# Side-chain substitutions in a nanobody designed against a Listeria EIIA protein

The surface covered by the nanobody consisted mostly of loops, bordered by short stretches of helix, and presented aromatic side chains alongside exposed backbone groups. It belonged to the EIIA component of the ascorbate-specific phosphotransferase system (PTS) of Listeria. All structures and binding changes described here were computed predictions, not measurements.

Target sequence: MTSKKIIRIHSYLQKEDMQVLQEHFQMKLVTNRKQAIDKFSEIMNIISENTQITNLSKLELDLLDVLTKQPKKEHIELPEIEFKEQLIVTKKHVNTWQQAIRLGTEVLFQTGCIEKRYTEKIIQNLKAFGPYMVIAPGIVLAHASPKDGVLKDSMAVTVLEEGISFFDRYGEPVRLIFTLAFESKEARRLVEQLMKVVLNEEQVSRILSAKSHKDIYNYTKSAIYE

Starting nanobody: QVQLQESGGGLVQAGGSLRLSCTTSGRTFSIFLVSWFRQAPGEEREFVGAIKSSGGRTYYADSVKGRFTISRDNAKNTFYLQMNSLKTEDTAVYYCAALGPSDLLDFDDPYAYWGQGTQVTVSS

Residues were numbered sequentially along each chain, rather than by an antibody convention. Initially, binder Leu33, Phe37, Phe47, Ala50, Pro110 and Tyr111 gathered around the target segment from Phe129 to Tyr132. CDR2 also met the target loop from Phe167 to Gly171, while CDR3 reached target His143 and Val191. Each variant was made from, and compared with, the best design so far, termed the incumbent.

## S53T and S54R

Grafting S53T and S54R onto the starting design left its predicted grip on the target essentially unchanged. Neither CDR2 serine had made a persistent contact. Although the pose shifted, Thr53 remained unengaged and Arg54 only grazed target Leu199. The starting design was retained.

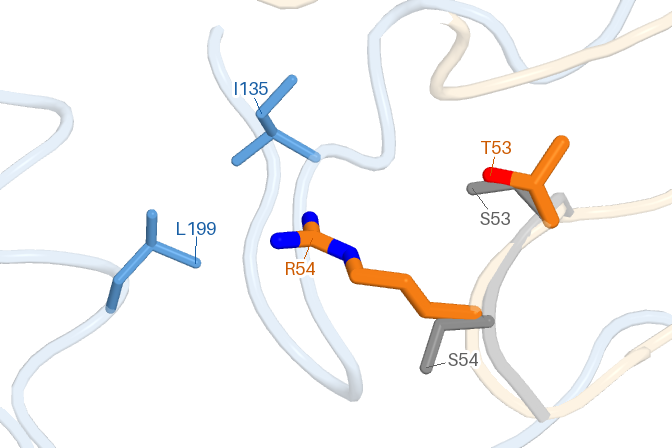
S53T and S54R near target Ile135 and Leu199, with the old binder superposed on the new pose, old side chains in gray, new ones in orange and target residues in blue. Here and below, any dashes link polar atoms that lie close in one sampled model; a bond that most other predictions lack is treated as absent in the text.

## R57S

R57S was predicted to render the binder more potent, and was carried forward. In CDR2, Arg57 had rested against target Gly171; in a shifted pose, the serine lay against target Tyr170. Binder Lys52 also reached Tyr170, and framework Lys65 formed a salt bridge with target Asp168. Removing the long arginine may have let this face of the nanobody settle more favorably against the loop.

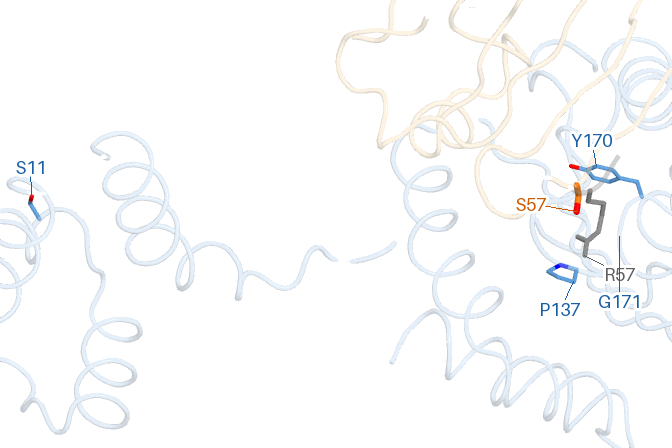
R57S beside target Tyr170 and Gly171.

## S54R and L99P

The variant combining S54R and L99P was modelled as a stronger binder and became the incumbent. Arg54 packed against target Leu56, where serine had lacked a partner. In CDR3, Pro99 only brushed target Tyr132, against which leucine had packed, and binder Leu104 lost its contact with target Ile135. Proline may have restrained the loop usefully, but the contacts did not readily explain the gain, and neither substitution was tested alone.

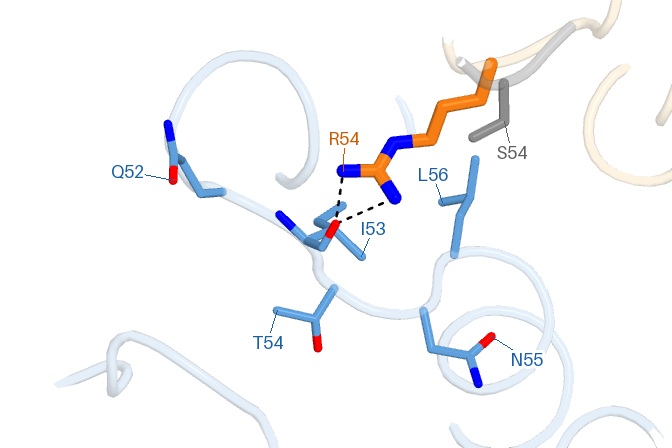
S54R near target Gln52 to Leu56, with the old binder superposed on the new pose.

## F32Y and Y59M

Adding F32Y and Y59M improved the incumbent's computed grip, and both were kept. In CDR1, Tyr32 preserved the phenylalanine's packing against target Ile135 and added a hydrogen bond to the backbone of target Tyr132, something a phenyl ring cannot supply. In CDR2, Met59 retained contact with target Phe167 and Tyr170 while exchanging Asp168 for Pro131, a largely nonpolar setting suited to methionine. Binder Ser57 also gained a hydrogen bond to the backbone of target Gly171. The benefit could not be apportioned between the substitutions.

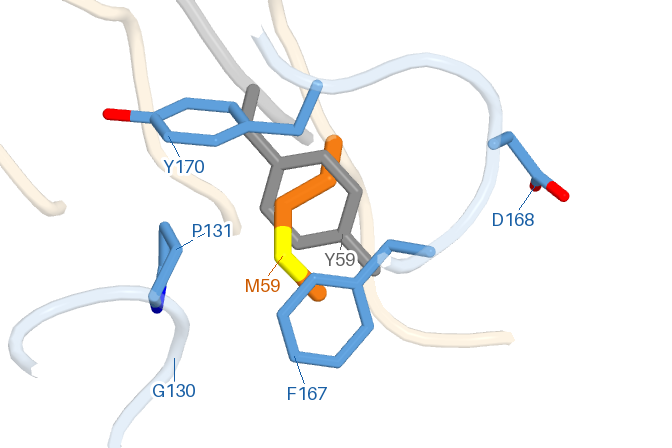
Y59M among target Pro131, Phe167, Asp168 and Tyr170.

## L105F

L105F left the binder about equally potent in the prediction and was not adopted. At this CDR3 position, phenylalanine met target His143 and Val191, just as leucine had. The pose shifted and binder Ser102 reached target Glu192 and Met195, without evident advantage. Either hydrophobic side chain apparently served this patch.

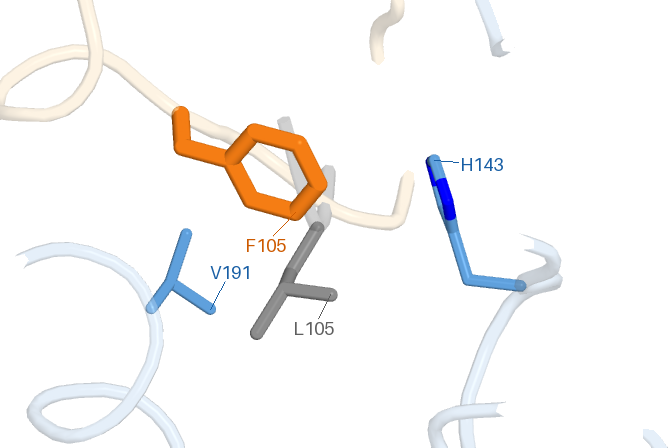
L105F beside target His143 and Val191, with the old binder superposed on the new pose.

## M59W

As a variant of the incumbent, M59W was a far weaker predicted binder. Tryptophan kept contact with target Phe167 and Tyr170 but touched Gly130 instead of Pro131, and binder Ser57 lost its hydrogen bond to target Gly171. New contacts elsewhere, including a salt bridge from binder Arg54 to target Glu60, did not compensate. The indole was plausibly too bulky to sit between the two target loops without disturbing its neighbors. Met59 stayed.

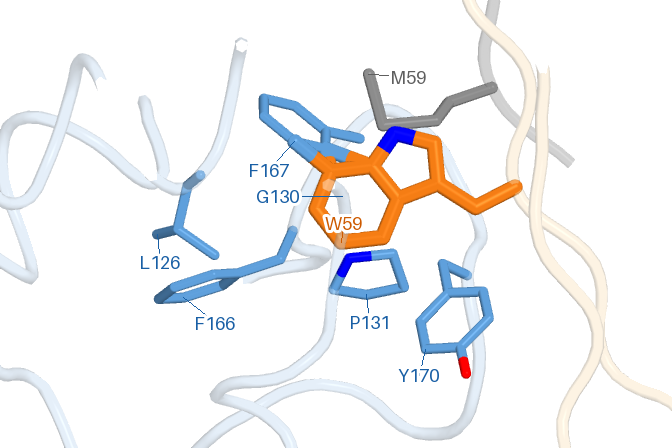
M59W among target Gly130, Pro131, Phe167 and Tyr170.

## P110N

Introducing P110N loosened the incumbent's modelled grip, and the substitution was discarded. Like the CDR3 proline, asparagine lay against target Phe129 and Tyr132, and it even added a hydrogen bond to Tyr132. That bond may not have repaid the cost of removing water from an amide and giving up proline's rigid, nonpolar ring.

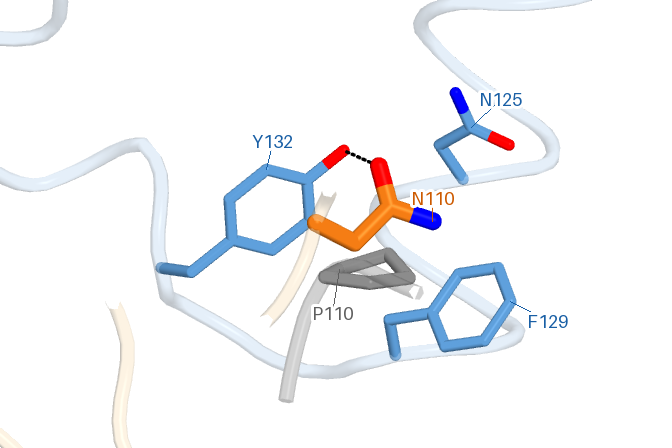
P110N near target Asn125, Phe129 and Tyr132.

## M59K and L105T

Together, M59K and L105T were predicted to make the binder far less potent, and neither was kept. Lys59 still touched target Pro131 and Phe167 but no longer Tyr170. Thr105 met target Arg188 in place of His143 and Val191, while binder Leu104 gained contact with target Met195. A charge in nonpolar surroundings, the loss of leucine's hydrophobic packing, or both could have been responsible.

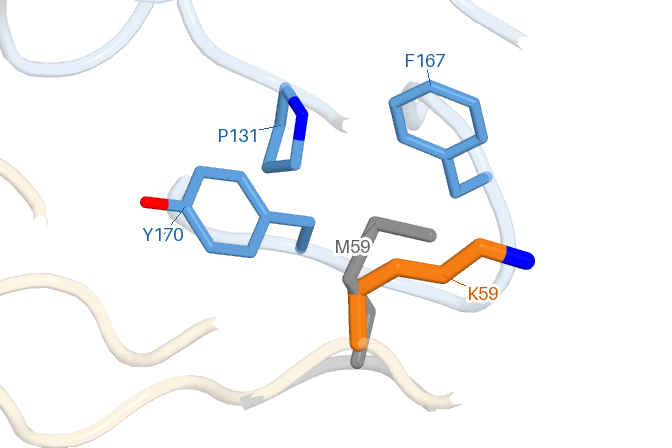
M59K among target Pro131, Phe167 and Tyr170, with the old binder superposed on the new pose.

## R27I and F29N

The variant carrying R27I and F29N was computed to bind about as well as the incumbent, which remained in place. Neither CDR1 position engaged the target consistently before or after substitution, which probably explained their tolerance of such different chemistry.

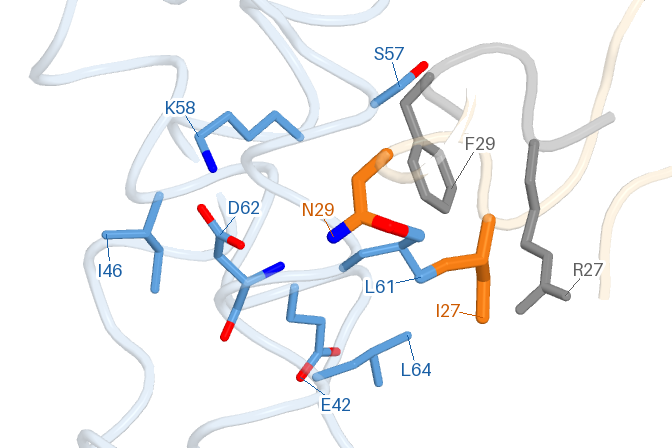
R27I and F29N, shown with target residues including Ile46, Leu61 and Leu64.

## M59Q

Grafting M59Q onto the incumbent left its expected grip about the same, and methionine was retained. Glutamine kept the packing against target Phe167, gave up Pro131 and Tyr170, and hydrogen-bonded to the backbone of target Asp168. A flexible, uncharged side chain of similar length could apparently trade some packing for a polar interaction.

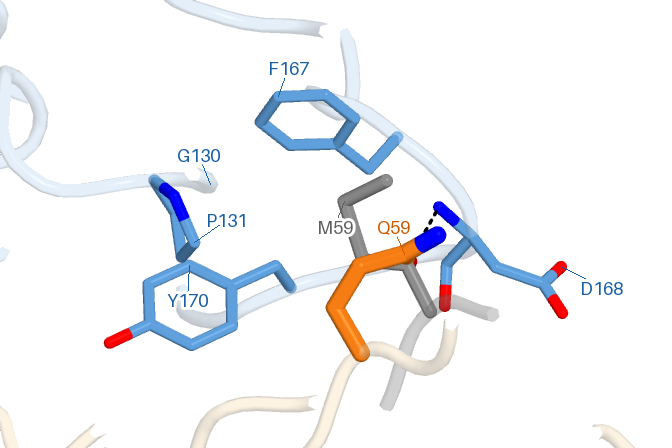
M59Q among target Pro131, Phe167, Asp168 and Tyr170.

## Y32F and K52I

Y32F with K52I rendered the modelled binder much less potent, and the pair was rejected. Lacking the hydroxyl, Phe32 lost the hydrogen bond to target Tyr132; it also left Ile135 and merely skimmed Tyr132 and Val134. In CDR2, Lys52 had lain against target Tyr170 and Gly171, whereas the shorter, branched isoleucine reached only Tyr170. The bond from binder Ser57 to target Gly171 disappeared too. Either substitution could have driven the decline.

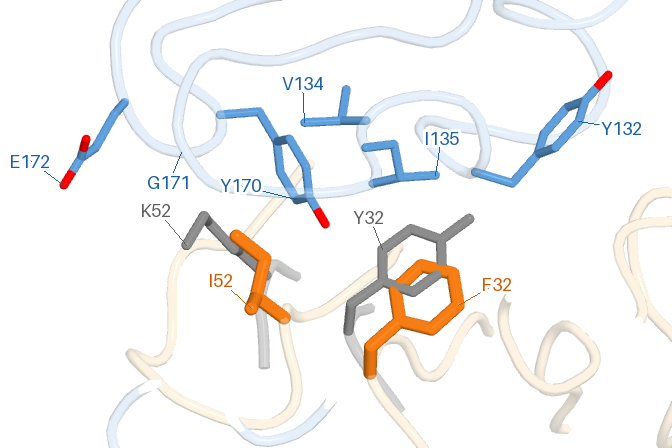
Y32F and K52I near target Tyr132, Val134, Ile135, Tyr170 and Gly171.

## P110M

The P110M variant was a weaker predicted binder and was set aside. Methionine maintained contact with target Tyr132 but lost Phe129. Since polar and nonpolar replacements had both fared worse, proline's compact shape or backbone constraint probably mattered more than hydrophobicity alone.

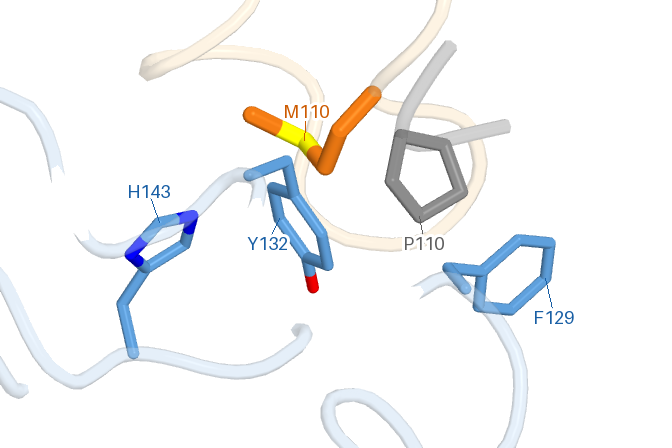
P110M near target Phe129, Tyr132 and His143.

## K52Y

Placing K52Y on the incumbent greatly loosened its predicted grip, so lysine was kept. Tyrosine left target Tyr170 and Gly171, packed against Val134, and hydrogen-bonded to the backbones of target Pro131 and Val134. Binder Ser57 lost both its packing against target Tyr170 and its bond to Gly171. The new hydrogen bonds seemed a poor exchange for the hold on that target loop.

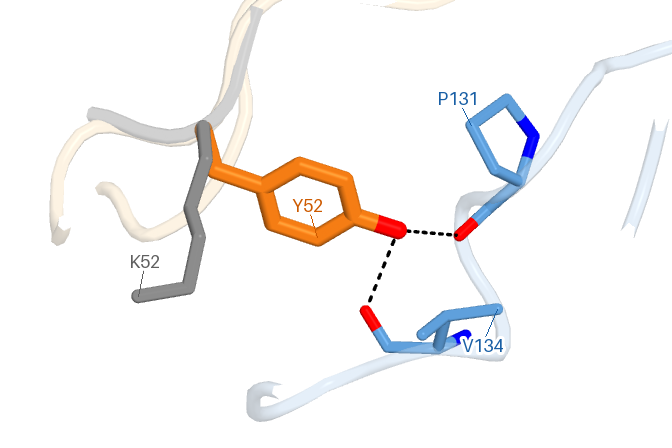
K52Y beside target Pro131 and Val134, with the old binder superposed on the new pose.

## S102R and F107I

S102R with F107I left the binder's computed potency about the same, and the incumbent stood. In CDR3, Ser102 had lacked a consistent partner, whereas arginine hydrogen-bonded to the backbone of target Ile135 and lay against Ile135, Met195 and Leu199. Binder Phe107 had only skirted target Ala144 and Ser145; isoleucine packed against target His143 and Val191 and bonded to His143 through its own backbone. The contacts did not explain why these additions brought no net gain.

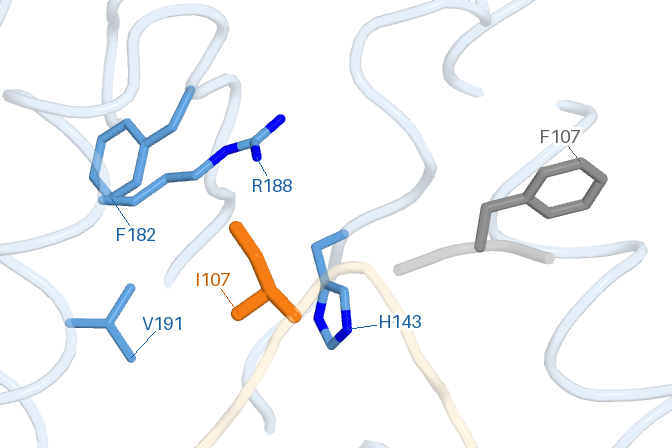
F107I near target His143, Phe182, Arg188 and Val191, with the old binder superposed on the new pose.

## K52Y and M59Y

The variant combining K52Y and M59Y was a weaker predicted binder and was not carried forward. Tyr52 again turned to target Pro131 and Val134, and binder Ser57 again lost its contacts with target Tyr170 and Gly171. Tyr59 kept target Pro131 and Phe167 but not Tyr170. The decline was milder than with K52Y alone, for no reason evident in the contacts, which cautioned against treating every aromatic residue at binder position 59 as harmful.

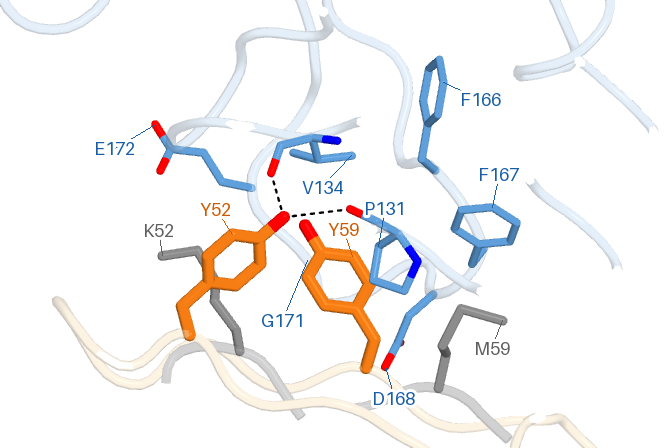
K52Y and M59Y near target Pro131, Val134, Phe167 and Gly171.

## Y32R and K52Y

Grafting Y32R and K52Y onto the incumbent loosened its modelled grip, and neither was adopted. Arg32 preserved the hydrogen bond to the backbone of target Tyr132 but not the packing against Ile135. Tyr52 once more exchanged target Tyr170 and Gly171 for backbone bonds to Pro131 and Val134, resting against both and against Phe167. In a shifted pose, binder Ser57 moved from target Tyr170 to Phe167, and the backbone of binder Thr58 paired with those of target Asp168 and Arg169. Binder Leu33 and Met59 lost target Pro131 and Phe167, respectively. The lost packing may have outweighed the new bonds.

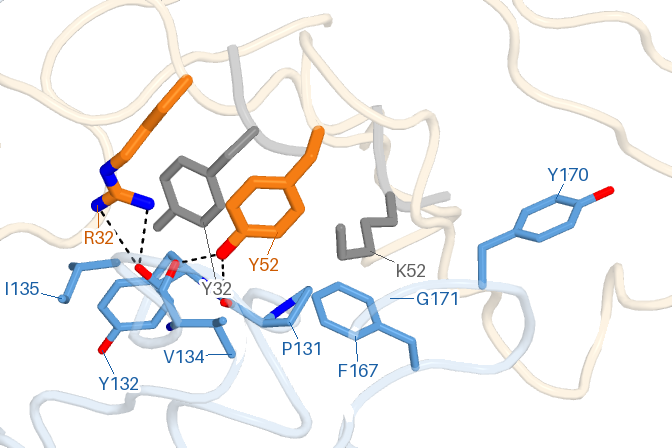
Y32R and K52Y near target Pro131, Tyr132, Val134, Ile135 and Phe167.

## The resulting design

The best design carried F32Y, S54R, R57S, Y59M and L99P. It was predicted to bind far better than the starting nanobody, and its interface was modelled with confidence.

Final nanobody: QVQLQESGGGLVQAGGSLRLSCTTSGRTFSIYLVSWFRQAPGEEREFVGAIKSRGGSTMYADSVKGRFTISRDNAKNTFYLQMNSLKTEDTAVYYCAAPGPSDLLDFDDPYAYWGQGTQVTVSS

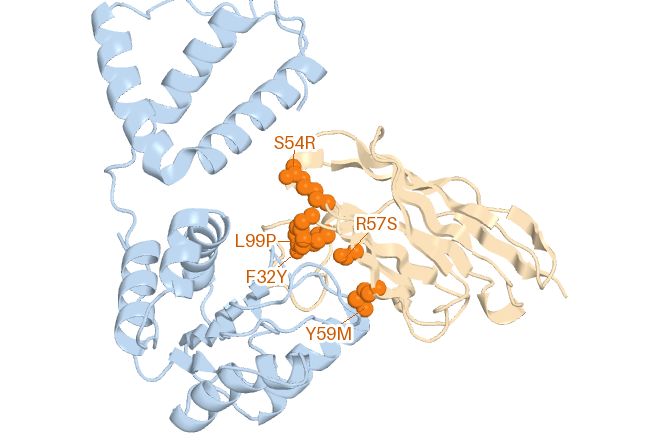
The whole final complex, with the target in pale blue, the binder in pale orange and the side chains that differ from the start as orange spheres.

## What the predictions favored

The predictions favored a binder that held two neighboring target segments together. The first, Phe129 to Ile135, was covered by the nonpolar and aromatic side chains of binder Tyr32, Leu33, Phe37, Phe47, Ala50, Pro110 and Tyr111, with both tyrosines also bonding to the target backbone. Of these positions, only 32 and 110 were varied. Proline outperformed asparagine and methionine at 110, while the case for tyrosine at 32 rested on paired substitutions.

The second segment, target Phe167 to Gly171, was best served by a long, flexible lysine at binder position 52, a small serine at 57, and an uncharged, flexible methionine or glutamine at 59, with binder Lys65 pairing with target Asp168. Nearby, target His143 and Val191 accepted a hydrophobic leucine or phenylalanine at binder position 105.

The predictions argued against arginine at binder position 57, tryptophan at 59, tyrosine at 52 and replacing Pro110. Isoleucine at 52, lysine at 59 and threonine at 105 were also suspect, although each appeared only in a pair. Extra contacts alone were an unreliable guide: every variant that broke the bond from binder Ser57 to target Gly171 was predicted to bind more weakly, whatever it gained elsewhere.